# Designing a minibinder for a PqqD family protein

How can a small protein grip a surface where charged groups, greasy side chains and exposed backbone lie side by side? The HPr-rel-A system PqqD family protein from Marinobacterium poses this problem: a binder has to cover nonpolar patches while offering partners to the polar groups it takes away from water.

Target sequence: MDELRWYLDFSYAEASRRWQDGAVVFHPLSGDTFELNDLADHLLCCLDGQNPQTTESLIGQAAALYVEIEELPRIVGDTLHLLQECQLVRAL

Starting binder, 65 residues: MKELVEVKLKKEELKEFLTEASGREITDEDLKNDFKVIPGSKKPVRPLAVIVEKDKVIIQYYVEV

Predicted starting complex, target first:
């Protein structure tokens, strides 16, 4: 069974905007507008313009910025699945 | 336990972004009604309130702690 690999089918940089308090993405395919927490924004930035990445790779990148967050691996996994449900990320 | 989160965005910048992204003119009423929130929970939620002021938009929602 192959490990899930996450990717974007749109340009997050072109579809999003950050302010001091938060980020907003307009999903070009669904037409939905989302306000994103910091972790979701970070994960989408990590995936933007990149080859598909594993959950473990994304956990490592999140750990560099979210030092000492308890249960970070579970929180990253949960966030990726929520983003997938919203059609903001895809998995292979 | 629930905590109130407030996100404060500059209104004209948000309208410019959404106008460019969507290809249609964005009104104050659109801002009140169009947001979903990804708060780190298991499902996207609608905000408790979106308050549109002269210079800013305030998005309020609860998170579980």
């Amino acid at each position: 069974m192959d490990e899930l690999r996450w990717y974007l089918d749109f340009s997050y940089a072109e579809a999003s905007r950050r302010w001091q308090d938060g980020a907003v993405v307009f999903h070009p395919l669904s037409g939905d507008t989302f306000e994103l927490n910091d972790l979701a924004d970070h994960l989408l930035c990590c995936l933007d313009g990149q080859n598909p990445q594993t959950t473990e790779s994304l956990i490592g990148q999140a750990a560099a910025l979210y030092v000492e967050i308890e249960e970070l691996p579970r929180i990253v996994g949960d966030t990726l699945h929520l983003l997938q449900e919203c059609q903001l990320v895809r998995a292979l | 336990m629930k905590e109130l989160v407030e996100v404060k965005l500059k209104k004209e910048e948000l309208k410019e972004f959404l106008t460019e992204a969507s290809g249609r003119e964005i009104t104050d009423e659109d801002l009140k009604n169009d947001f979903k929130v990804i708060p780190g929970s298991k499902k996207p939620v609608r905000p408790l309130a979106v308050i549109v002021e002269k210079d800013k938009v305030i998005i309020q929602y609860y998170v579980e702690v």

The structures and outcomes here are computed rather than measured, so read every effect on binding as an informed guess.

At the start, the binder's first strand runs past target W19 and D21, and its first helix lies across target W19, V24 and F26. Its second strand pairs with the backbone of target T33, E35 and N37. Target residues are always labelled as such, and all others belong to the binder. Each design is made from the running best and compared with it.

## The first strand and helix

Q: What happens with V7Y in the first strand and A21L in the first helix?

A: Predicted affinity is far lower. V7 rests against target D21 and E35, and A21 against target F26. With both enlarged, the binder cannot be placed reliably. Crowding is plausible, but this pair cannot show which substitution is responsible.

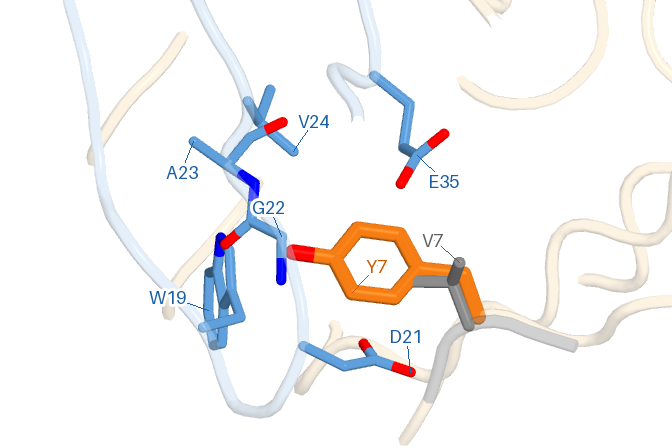
V7Y near target W19, D21 and E35, with the old side chain gray, the new one orange and target residues blue. Here and below, any dashes link polar atoms that lie close in one sampled model; the discussion ignores those that don't recur across predictions.

Q: How does V7H fare alone?

A: It is a far poorer predicted binder, with no dependable model of the complex. The space beside target D21 and E35 may suit a compact valine better than a rigid ring.

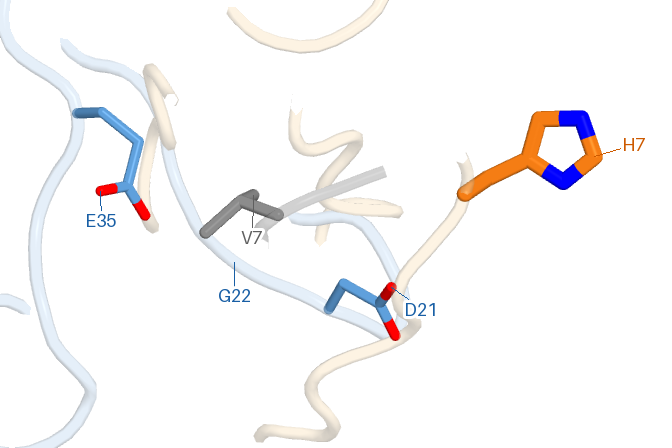
V7H laid onto the earlier design's pose, with target D21, G22 and E35.

## The second strand and the loop beyond

Q: What does P39D do, just past the second strand?

A: It is predicted to improve binding and joins the running best. Proline only grazes target N37, whereas aspartate lies against it and forms a hydrogen bond, probably because a carboxylate is a good partner for an amide. Elsewhere, I38 gains contact with target L83, and Y61 loses its hydrogen bond to target E35.

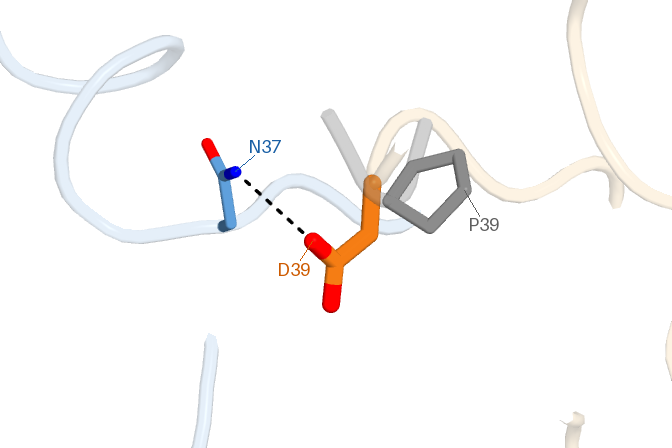
P39D beside target N37.

Q: And I38Q, within the second strand?

A: This design ranks lower. Isoleucine touches target F34, L36, L82, L83 and C86. Of these, glutamine keeps only target L36, although the backbone hydrogen bonds to target E35 and N37 survive. A polar amide seems ill suited to this greasy patch.

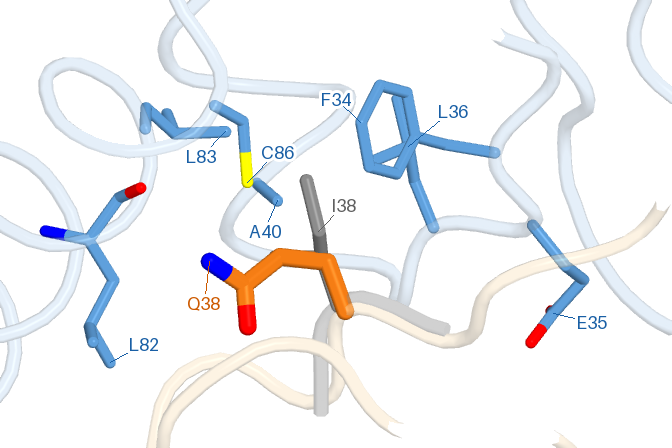
I38Q among target F34, L36, L82, L83 and C86.

Q: What about K36Y in that strand, together with P44M in the following loop?

A: The pair is predicted to impair binding. Tyrosine preserves the backbone pairing and contact with target F34, but gives up the salt bridge to target D32. Methionine trades target L82 for target F34, and K10 loses touch with target W19. The missing charge pair may matter, though neither substitution is tested alone.

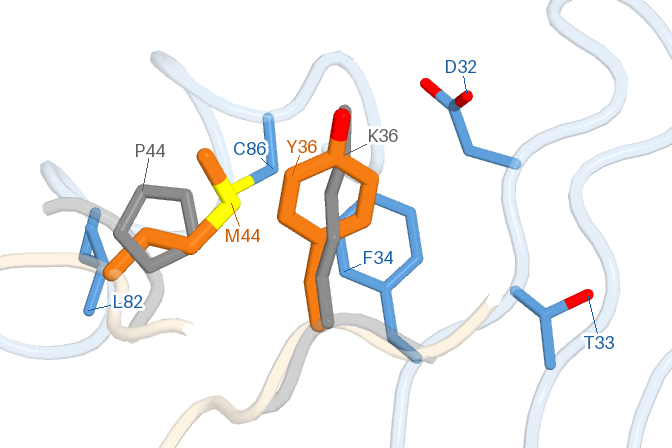
K36Y and P44M with target D32, F34, L82 and C86.

## Around target W19 and D21

Q: How does the first strand respond to V7K?

A: Predicted affinity is about the same, so valine stays. Lysine adds a hydrogen bond to the backbone of target D21 and a salt bridge to target E35, to which Y61 also bonds again. The cost of ordering and desolvating lysine may offset these gains, while its flexibility may let it fit where rings do not.

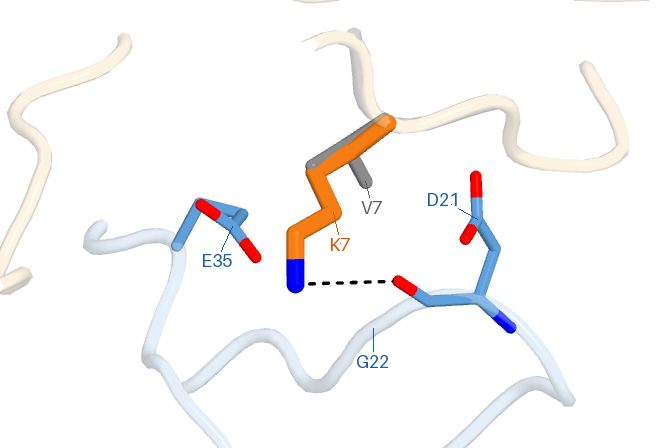
V7K beside target D21, G22 and E35.

Q: What follows from K10P, further along that strand?

A: The design is a better predicted binder and becomes the running best. Both residues lie against target W19, and neighbouring L9 now reaches target G22. Proline restricts the backbone and may hold this stretch in a suitable shape.

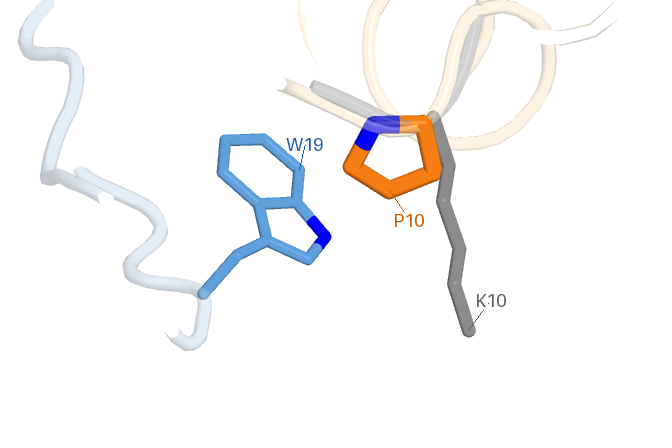
K10P beside target W19.

Q: What if P10M puts methionine there?

A: Predicted affinity is much lower. Methionine still touches target W19, but the contact between L9 and target G22 disappears. This fits a role for proline's rigidity, although the contacts do not explain so large a drop.

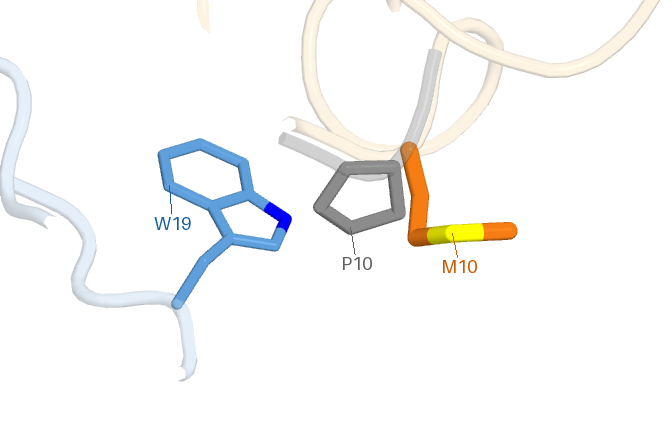
P10M beside target W19.

Q: What is the effect of F17N in the first helix?

A: It is predicted to impair binding severely. Phenylalanine spans target A15, S16, R17 and V24, and with asparagine no trustworthy bound arrangement emerges. A small polar side chain presumably cannot replace that broad nonpolar surface.

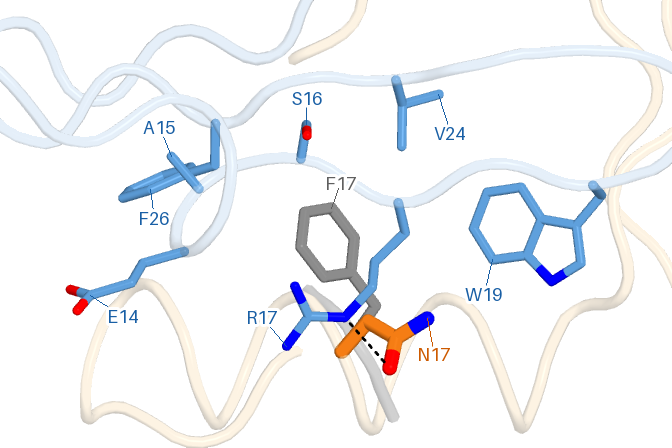
F17N with target A15, S16, R17, W19 and V24.

Q: How does V7K fare with F35S, in the loop before the second strand?

A: The combination ranks lower. Lysine now only brushes target D21 and nearby residues, while serine loses phenylalanine's contacts with target V24 and T33. I38 also loses target L82, and P44 loses target C86. Since V7K makes little difference in an earlier background, suspicion falls on F35S.

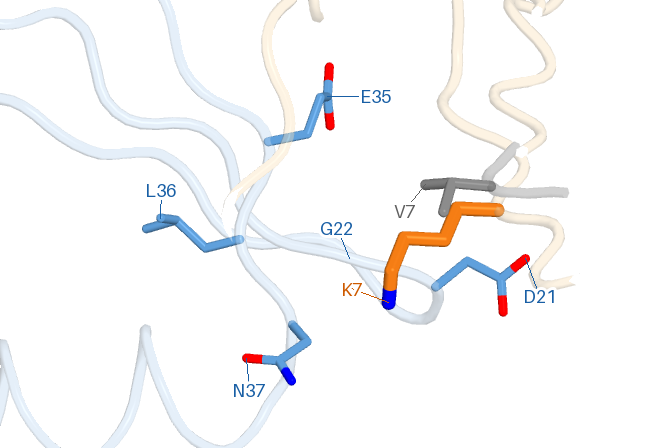
V7K with target D21, G22, E35, L36 and N37.

Q: And K8H, in the first strand?

A: The ranking hardly moves, and lysine is retained. Both residues make a backbone hydrogen bond to target D21, which probably depends little on the side chain.

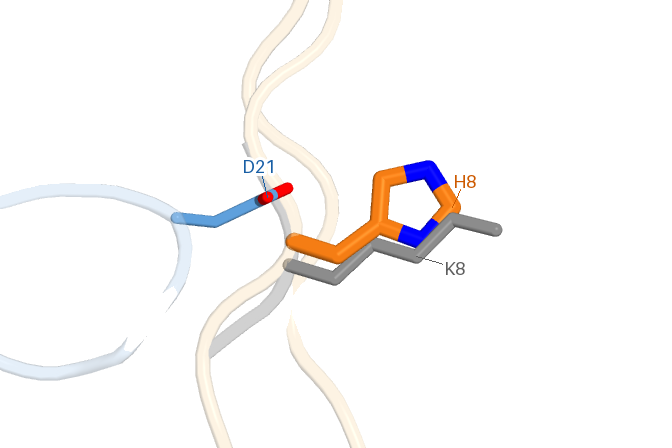
K8H beside target D21.

## The loops flanking the second strand

Q: What does D39L do in the loop after the strand?

A: It makes a poorer predicted binder. Aspartate's hydrogen bond to target N37 gives way to backbone bonds with target E35 and N37, and leucine reaches target L36, A40, L82 and L83. This is largely the role of I38. Meanwhile, K36 loses its contact with target F34 and its backbone bond to target E35. The strand appears to slip by one residue, perhaps because leucine competes for the greasy patch.

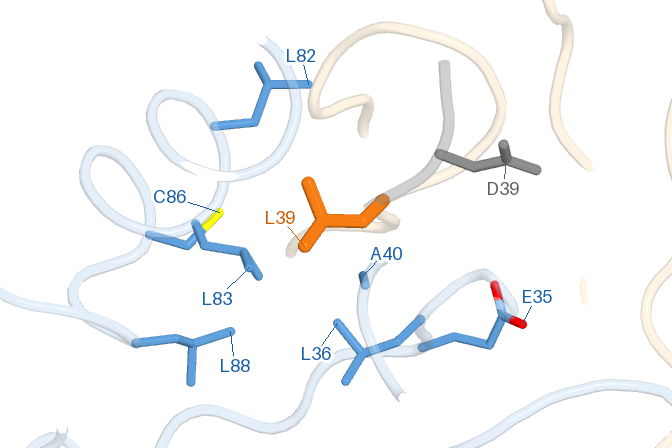
D39L with target E35, L36, A40, L82 and L83.

Q: What happens with F35S by itself?

A: Predicted affinity is lower. Serine loses target V24 and scarcely reaches target T33, and I38 again parts from target L82. The ring probably both covers the target's surface and steadies the adjoining strand. This substitution could therefore account for the result of its pairing with V7K.

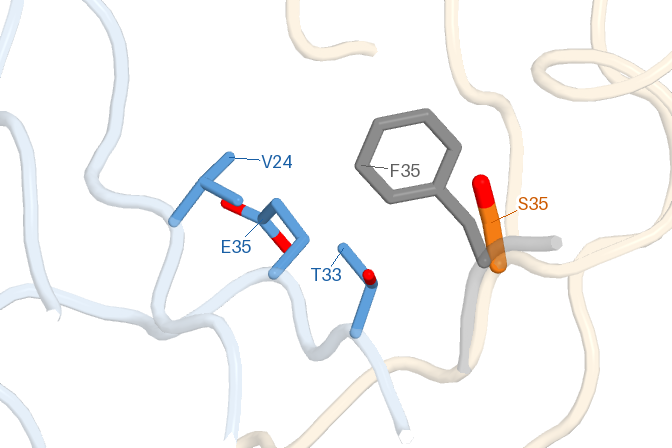
F35S with target V24, T33 and E35.

Q: What about D34I in the preceding loop, combined with I38V in the strand?

A: Predicted affinity is higher, and both substitutions enter the running best. I34 settles against target T33, which aspartate hardly meets. V38 keeps the backbone pairing and contacts with target F34, L36, L82 and L83, losing only target C86. Added packing in the loop or an easier fit in the strand could be the reason, but their contributions cannot be separated.

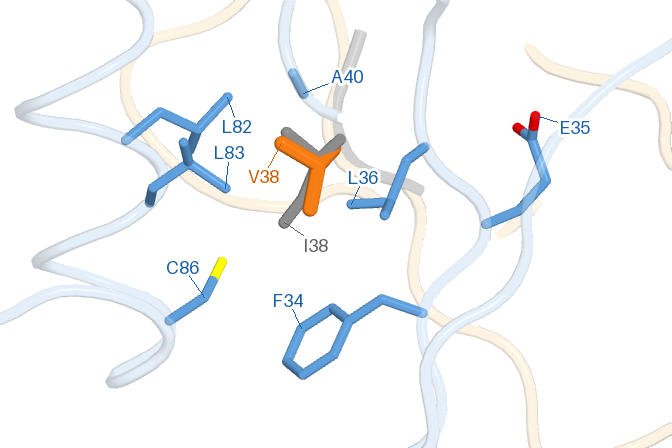
I38V among target F34, L36, L82, L83 and C86.

## The helices and the surface near target F26 and T33

Q: How does S22G fare in the first helix?

A: It ranks about level with the running best, so serine stays. Serine rests on target F26 and glycine only skims it, suggesting that this contact contributes little.

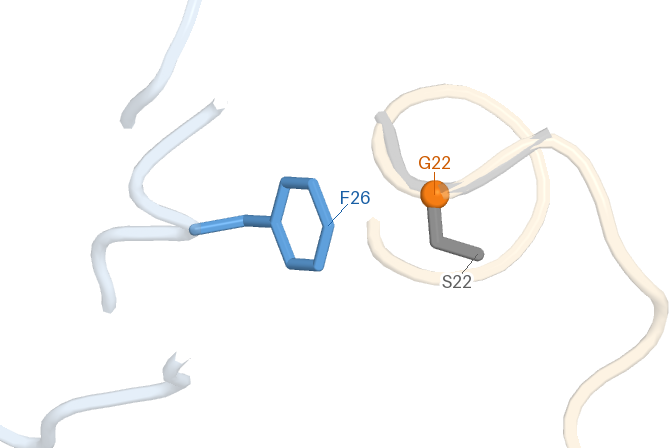
S22G beside target F26.

Q: What does D28E do in the second helix?

A: Predicted binding is essentially unchanged, and the substitution is not kept. Neither acid makes lasting contact with the target, so the extra methylene probably faces water. L18 gains a contact with target T33, to no evident benefit.

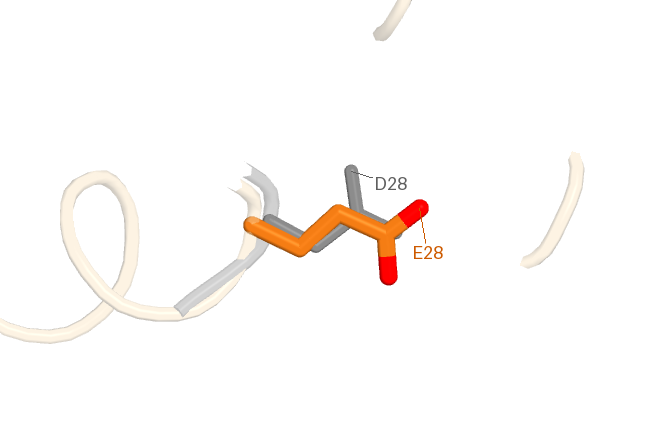
D28E, with no target residue close enough to be drawn.

Q: And S22V, back in the first helix?

A: The design is a comparable predicted binder, and serine again remains. Valine keeps the contact with target F26, while F17 loses one with target W19. Position 22 appears to tolerate several small residues.

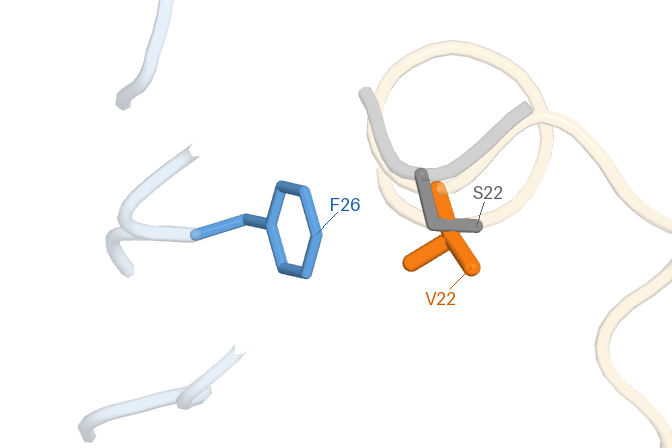
S22V beside target F26.

Q: What comes of F35W, in the loop before the second strand?

A: Predicted affinity stays much the same, and phenylalanine is retained. Tryptophan covers target V24 and T33 and extends to target F34 and E35, while K36 gains packing against target D32. Phenylalanine may already supply all the useful coverage here.

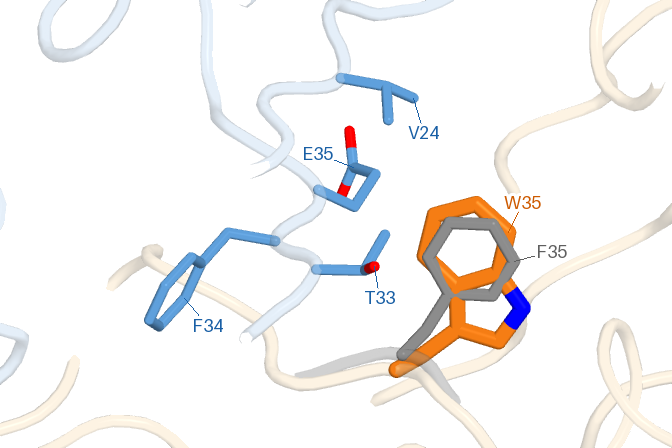
F35W with target V24, T33, F34 and E35.

## The whole interface

The overall best design carries K10P, D34I, I38V and P39D. It is a far better predicted binder than the start, and its interface is modelled with confidence.

Final sequence: MKELVEVKLPKEELKEFLTEASGREITDEDLKNIFKVVDGSKKPVRPLAVIVEKDKVIIQYYVEV

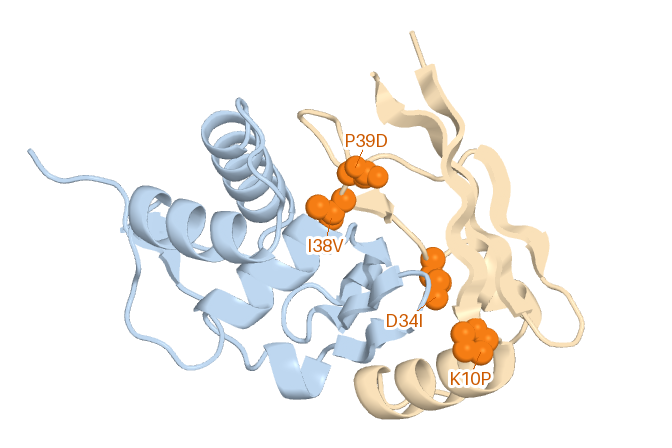
The final complex, with the target pale blue, the binder pale orange and side chains that differ from the start as orange spheres.

The predictions favor a second strand that pairs with target T33, E35 and N37 through positions 36 and 38. Position 38 suits a branched nonpolar side chain facing target F34, L36, L82 and L83, and position 39 suits aspartate beside target N37. Lysine at 36 opposite target D32, proline at 44 and isoleucine at 34 belong to the best design, though the evidence for each comes from paired substitutions.

Across the rest of the site, the predictions favor proline at 10 against target W19, phenylalanine at 17 over target A15 to R17 and V24, and an aromatic ring at 35 over target V24 and T33. Positions 8, 22 and 28 tolerate the substitutions tried, and position 7 accepts valine or lysine. The predictions argue against rings at 7, methionine at 10, small polar residues at 17 or 35, glutamine at 38, and leucine at 39, which may pull the paired strand out of register.